# A nanobody against the ribonuclease P protein

A histidine in a loop of the target sat among side chains from the binder, with a helix at the end of the target chain lying alongside. The target was the protein component of ribonuclease P from Alphaproteobacteria, and the binder was a nanobody. All structures and binding effects described here came from computation rather than measurement.

Target sequence: MPGFVLQLRPRHDGEAGMRVGFTVTKKIGNAVVRNRMKRRLRALARDLLPAHGLPGADHVLIGRSGGIERDYQALTAELVKALGRARRACQDA

Starting nanobody: QLQLVESGGGLVQAGGSMRLSCAASRNSAGLVTGWHRQAPGKQRELVAKIWSDGPTYADSVKGRFTISRDNTKNTVYLQMNSLKVEDTAVYYCAATSITTLARYWGQGTQVTVSS

A model of the two together, with the target as the first chain:
Amino acid sequence: MPGFVLQLRPRHDGEAGMRVGFTVTKKIGNAVVRNRMKRRLRALARDLLPAHGLPGADHVLIGRSGGIERDYQALTAELVKALGRARRACQDA
Amino acid sequence: QLQLVESGGGLVQAGGSMRLSCAASRNSAGLVTGWHRQAPGKQRELVAKIWSDGPTYADSVKGRFTISRDNTKNTVYLQMNSLKVEDTAVYYCAATSITTLARYWGQGTQVTVSS
């Protein structure tokens, strides 16, 4: 995904709770750019994880330079698609 | 190339217990793992599955079967108690990767419950 990397880290503790973390490295840009990217990733997670997140997993969103100016609806669609694949795996087993 | 190896099947008297094992050939943390069974003349059906948030069971086995995971051994177990003749089937381990959606099946192990 050009805007971010999604890492799913299952806890295997029997708990359905979801957690989220964010990583935006100095390689992305200066502090203004990094803070903007963090705000966009936090908004994305807040909007999407309640309905689309993977139960029992920690979700790590890693910012990429291609995401700094990427359309928010595109980021939304990409995260929904990635989470949807993971949720289908859980349902179809 | 992930491989799933089932073990533990065989012959058991009704009312007895048996434990099946499904060992993955490599790290299984990202797998949703389940047991399916196919009795003679019937369609394959899900028996139990386990993910990070815990197990799910078919109604026909609730209270009798327990699925569990040992991540240190990359192995998923199916403990089958209070076995009935109608539990007789070939039991298959299946796993699906949450990242690639690749699906893997074991070879199957026969469970026969005699009256």

Residues were numbered sequentially along each chain, not by an antibody scheme. The histidine, target H12, met binder A29 of CDR1, W51 and S52 of CDR2, and framework R69 and N71. The end of the target, R85 to A93, lay against binder V32, H36, K49 and CDR3. Each mutant was made from and compared with the best design so far, called the reference.

## CDR2 and the target loops

With A29D and D53S, the binder was predicted to hold the target less firmly. Binder position 29 exchanged a backbone hydrogen bond to target H12 for packing on P10, while S53 kept the aspartate's contacts with target A16 and P55. H12 also lost its packing with binder W51 and its hydrogen bond with R69. A looser hold on the histidine may have been the cost, though neither mutation could be singled out.

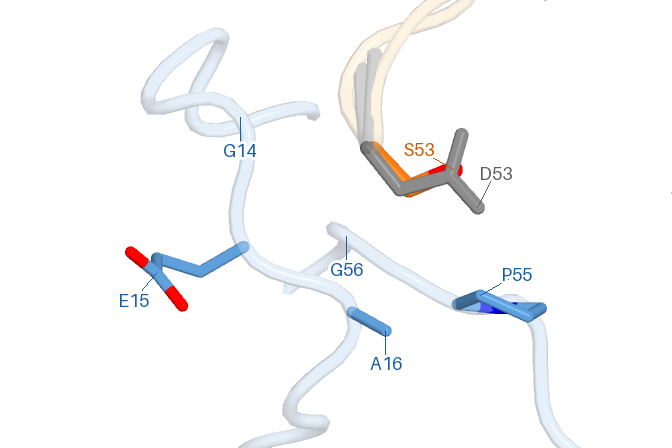
D53S beside target A16 and P55, with the old side chain gray, the new one orange and target residues blue. The close-ups each come from a single predicted structure, whose polar contacts are dashed; the text goes by what most predictions agree on, which may be fewer bonds.

The G54I substitution reduced predicted affinity. Binder G54 had only grazed target G14, whereas isoleucine packed against A16 and P55. Binder W51 gained target G56 and A57 but lost H12 and its hydrogen bond to the P55 backbone. Binder K49 gained a bond to target A93, and binder V32 left target A89. The added packing apparently did not repay this rearrangement.

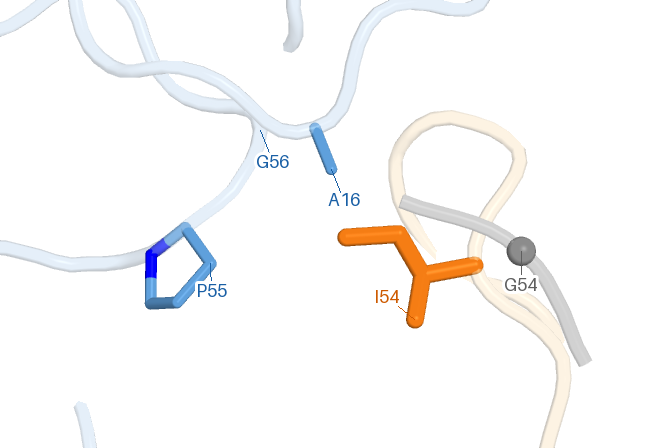
G54I beside target A16, P55 and G56.

## The target helix and neighbouring loops

As a result of D53H and T96Y, computed affinity fell sharply. Binder D53 had rested on target A16 and P55, and binder T96 on target A89, but the mutant could not be placed reliably on the target. Either ring may have been too bulky for its site.

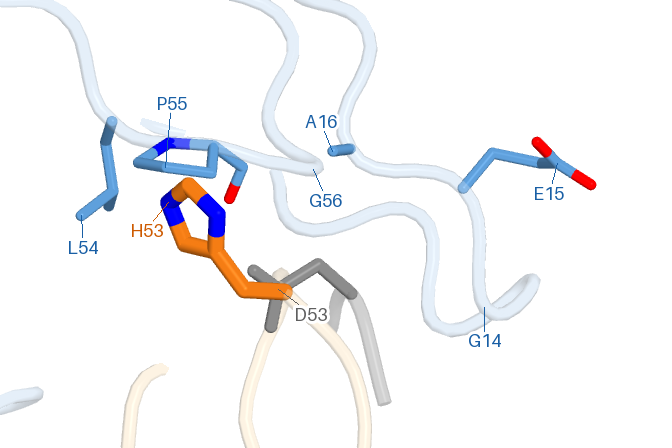
D53H laid onto the reference's pose, near target A16, L54 and P55.

Predicted affinity following V32L dropped far below that of the reference. Binder V32 had fitted against target A89, C90 and A93, and leucine yielded no dependable complex. Because both side chains are hydrophobic, leucine's longer reach was the likelier problem.

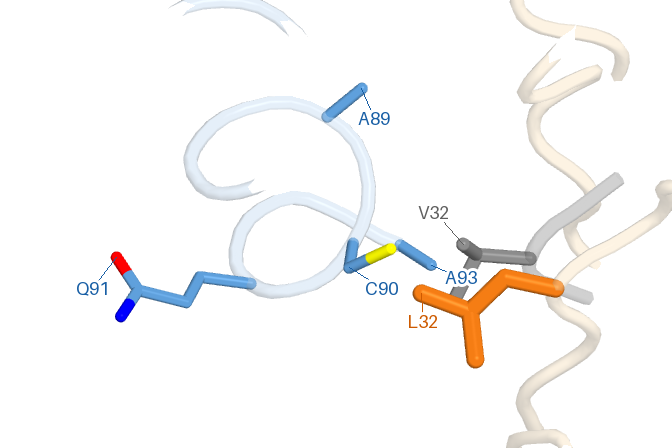
V32L beside target A89, C90 and A93.

Introducing T96F and S97W into the binder greatly decreased its modelled affinity. T96 had packed against target A89, which S97 only brushed, and the mutant's binding geometry was uncertain. Aromatic rings may have lacked room so close to the helix, but their separate effects were unknown.

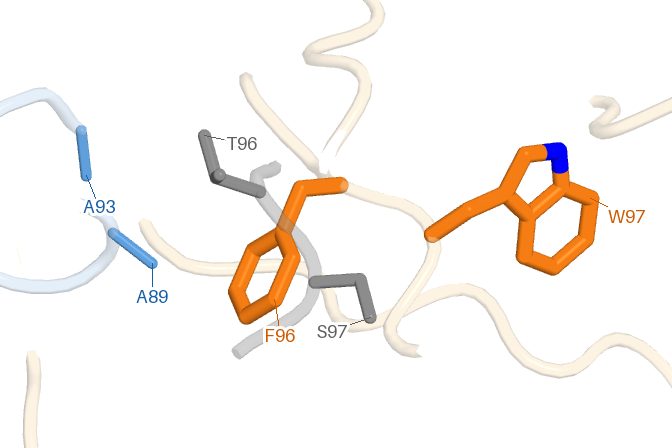
T96F and S97W laid onto the reference's pose, near target A89 and A93.

With W51L and S52T, the binder was expected to hold the target far less firmly. W51 had spanned target P10, H12, L54 and C90 and hydrogen-bonded to the P55 backbone. Binder S52 had bonded to the target backbone at R11, H12, G14 and G56. No convincing pose remained. Leucine lacks the indole's breadth and hydrogen-bond donor, and threonine adds a methyl beside the hydroxyl, so either could have spoiled the fit.

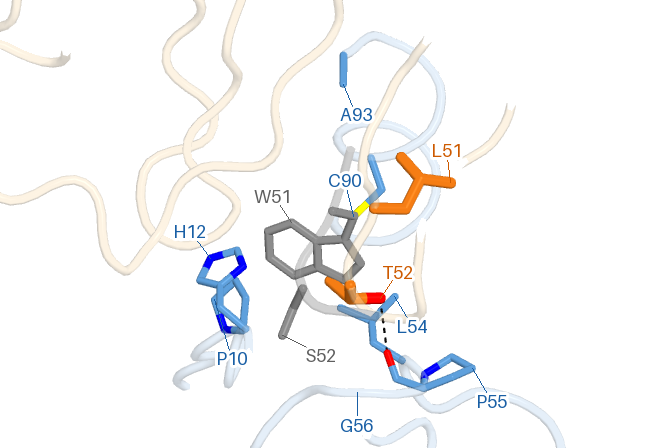
W51L and S52T among target P10, H12, L54, P55 and C90.

The V32I substitution greatly reduced predicted affinity. Isoleucine is only a carbon larger than valine, yet the packing on target A89, C90 and A93 gave way to an unresolved complex. Together with V32L, this suggested almost no spare room at binder position 32.

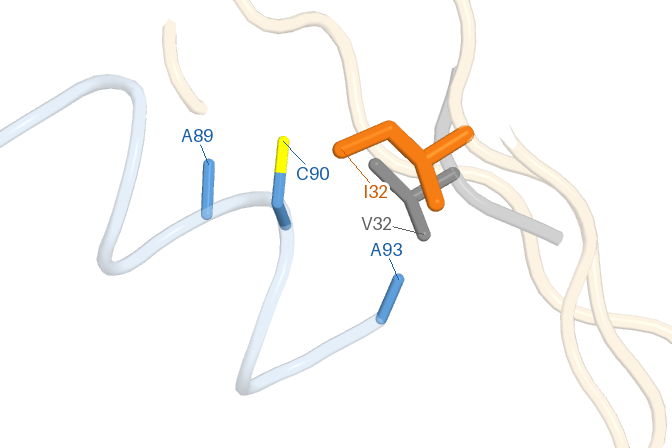
V32I beside target A89, C90 and A93.

## CDR3 and the target strand

As a result of T99H, computed affinity increased, and this mutant became the reference. Binder T99 had made no steady contact, whereas histidine just reached target L8. The larger ring may have covered a little of the interface's edge, but so faint a contact did not fully explain the gain.

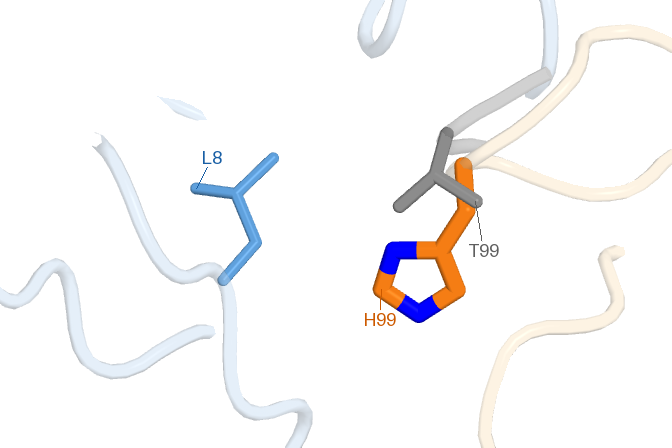
T99H beside target L8.

## The helix face and the CDR2 turn

Modelled affinity following V32M fell far below that of the new reference. Valine's contacts with target A89, C90 and A93 were not replaced by any reliable arrangement. Methionine is flexible and unbranched, so the result pointed to size, more than branching, as the limit at this binder position.

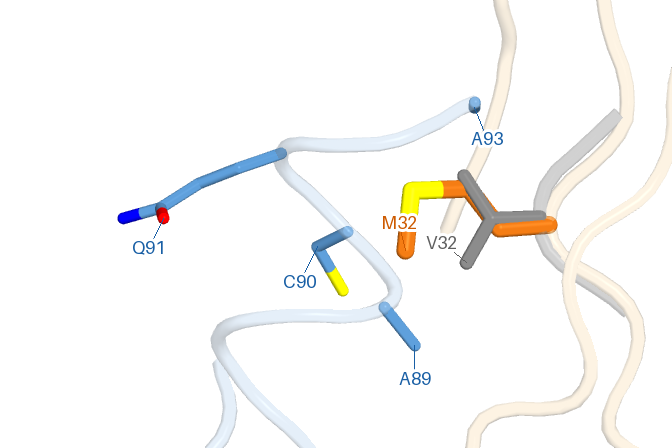
V32M laid onto the reference's pose, near target A89, C90 and A93.

Introducing G54I and T96V into the binder decreased its predicted affinity. I54 again lay on target A16 and P55, V96 reached target A93 as well as A89, and binder D53 gained packing and a hydrogen bond at target G14. However, target H12 lost its contacts with binder A29 and W51, and binder V32 left target A89. The result resembled G54I alone, leaving the effect of T96V unclear.

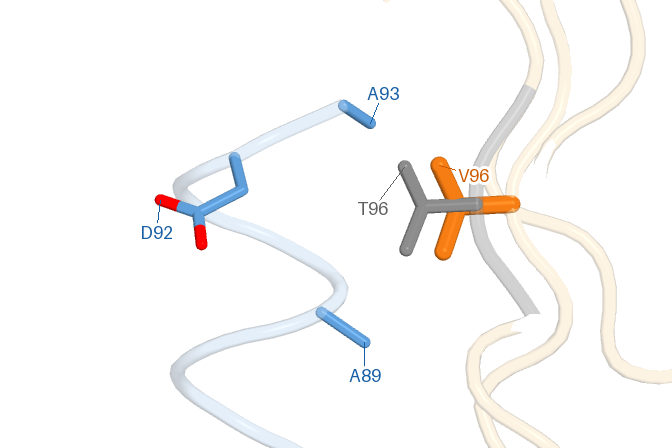
T96V beside target A89, D92 and A93.

With G54A, the binder was predicted to hold the target much less firmly. Glycine had scarcely met target G14, yet adding a methyl left no trustworthy pose. The CDR2 turn may have needed a backbone shape that glycine adopts most easily. The contacts did not explain why alanine fared worse than the larger isoleucine had.

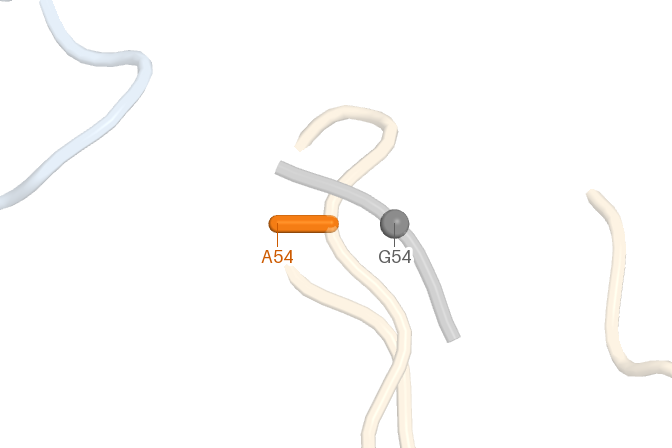
G54A, with no target residue close enough to be drawn.

The paired V32A and D53S substitutions were about neutral for computed affinity and were not carried forward. Binder A32 kept target C90 but lost A89 and A93, while binder S53 stayed on target A16 and P55. Binder K49 lost its bond to C90, and binder W51 and I98 left target H12 and A89, respectively. The contacts did not explain this tolerance, but shrinking position 32 seemed easier than enlarging it.

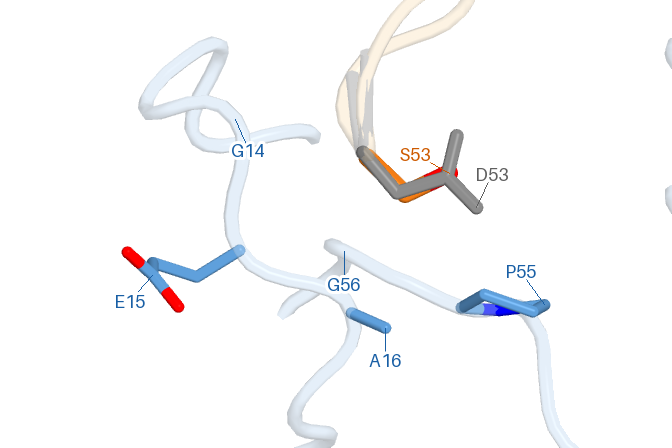
D53S beside target G14, A16 and P55.

As a result of V32K and I98V, predicted affinity decreased steeply. Binder V32 had lain on target A89, C90 and A93, and binder I98 had bridged target L8, A86 and A89. The mutant found no well-defined position. A long, charged lysine plausibly clashed with the tight nonpolar site, although shortening I98 could also have contributed.

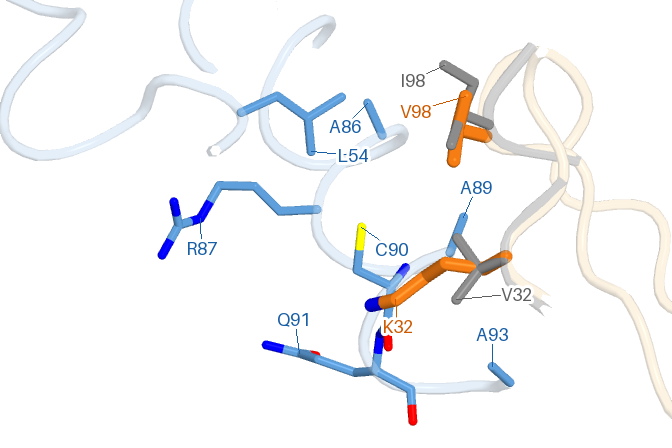
V32K and I98V laid onto the reference's pose, near target A86, A89, C90 and A93.

Expected affinity following G54S and L101A was far lower than the reference's. Binder G54 had skimmed target G14, and binder L101 had covered target R85 and A89. The new complex could not be modelled with any assurance. Alanine probably gave up helix packing, but the other replacements of G54 suggested that serine alone might have been costly.

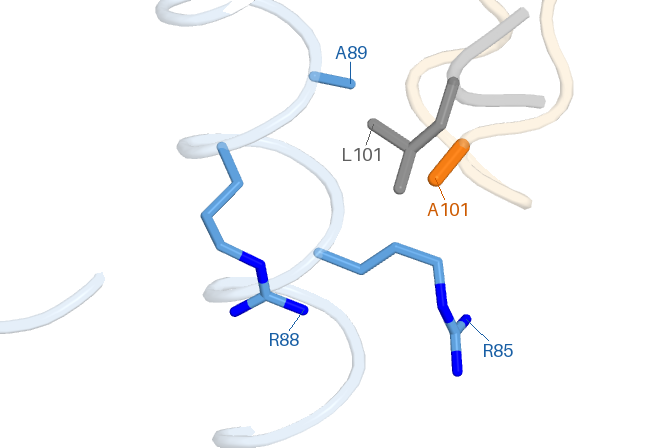
L101A beside target R85, R88 and A89.

## CDR1 and CDR2 around the histidine loop

Introducing A29D and T33M into the binder increased its predicted affinity, and both joined T99H in the reference. D29 kept the backbone hydrogen bond to target H12 that had been lost when it was paired with D53S. Binder position 33 made no steady contact before or after, and binder R69 lost its hydrogen bond to H12. The contacts thus left the gain unexplained. An effect on CDR1's shape was possible, but neither mutation could be credited alone.

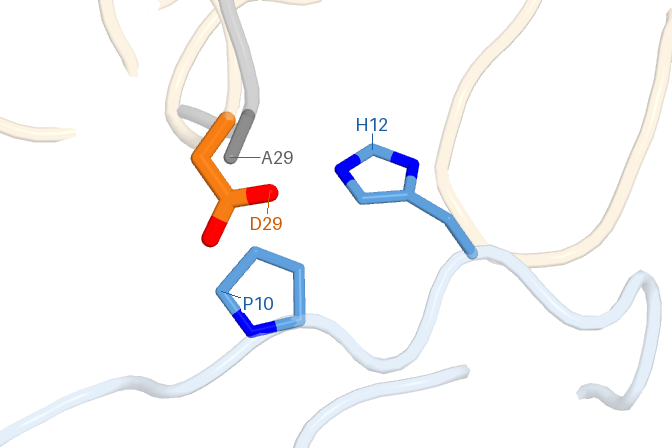
A29D beside target P10 and H12.

With D53I, the modelled binder held the target far less firmly. Isoleucine touched target A16 and P55 as aspartate had, but binder W51 lost its hydrogen bond to the P55 backbone. A branched, nonpolar side chain may have shifted CDR2 enough to misalign the tryptophan, whose bond had survived in the mutants carrying serine here.

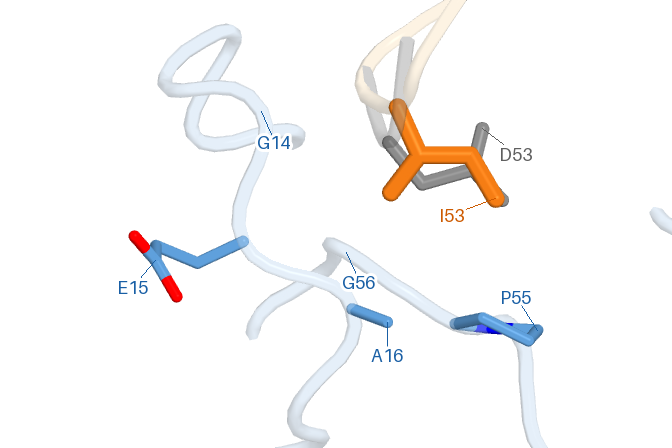
D53I beside target A16, P55 and G56.

The V32A and G54I substitutions together reduced predicted affinity. Binder A32 kept target C90 but lost A93, and I54 packed against target G14 and A16. Binder D29 and D53 gained contacts with target H12, and binder H36 bonded to target A93. In exchange, binder W51 left target H12, S52 left target P10, and K49 lost its bond to target C90. As in the other G54I mutants, new contacts seemed to come at the expense of central ones.

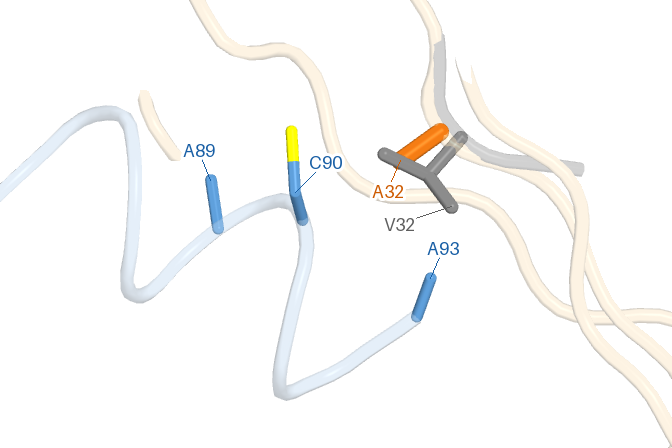
V32A beside target A89, C90 and A93.

## The interface as a whole

The best design carried A29D, T33M and T99H. Its predicted binding was far better than that of the starting nanobody, although the modelled interface was only moderately certain.

Final nanobody: QLQLVESGGGLVQAGGSMRLSCAASRNSDGLVMGWHRQAPGKQRELVAKIWSDGPTYADSVKGRFTISRDNTKNTVYLQMNSLKVEDTAVYYCAATSIHTLARYWGQGTQVTVSS

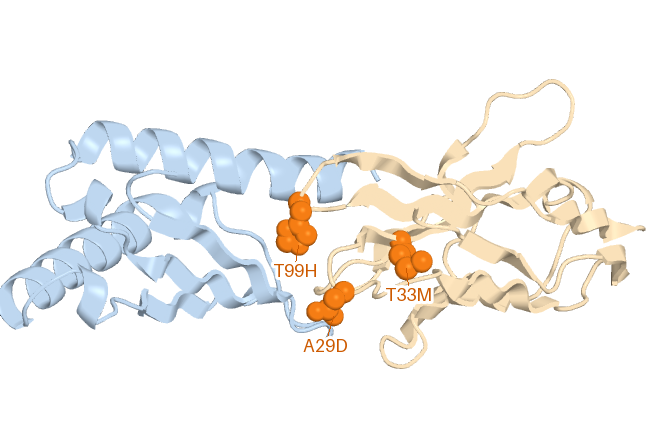
The final complex, with the target pale blue, the binder pale orange and the side chains of A29D, T33M and T99H as orange spheres.

The predictions favored a binder that held the histidine loop and the helix together. At the centre, binder W51 supplied a broad ring between target H12 and C90, S52 a small hydroxyl for the loop backbone, and K49 a donor for the backbone of target C90 and Q91. The alanine-rich helix suited compact side chains at binder positions 32 and 96, with aliphatic I98 and L101 alongside. Of these binder positions, only 32 was varied alone.

The predictions disfavored anything tried that was larger than valine at 32, each replacement of G54, and isoleucine at 53. Mutants with aromatic rings at 96 also fared poorly, though always with a second mutation. The favored changes lay at the margins, histidine at 99 and aspartate at 29 paired with methionine at 33, and they left W51 and S52 seated against target H12.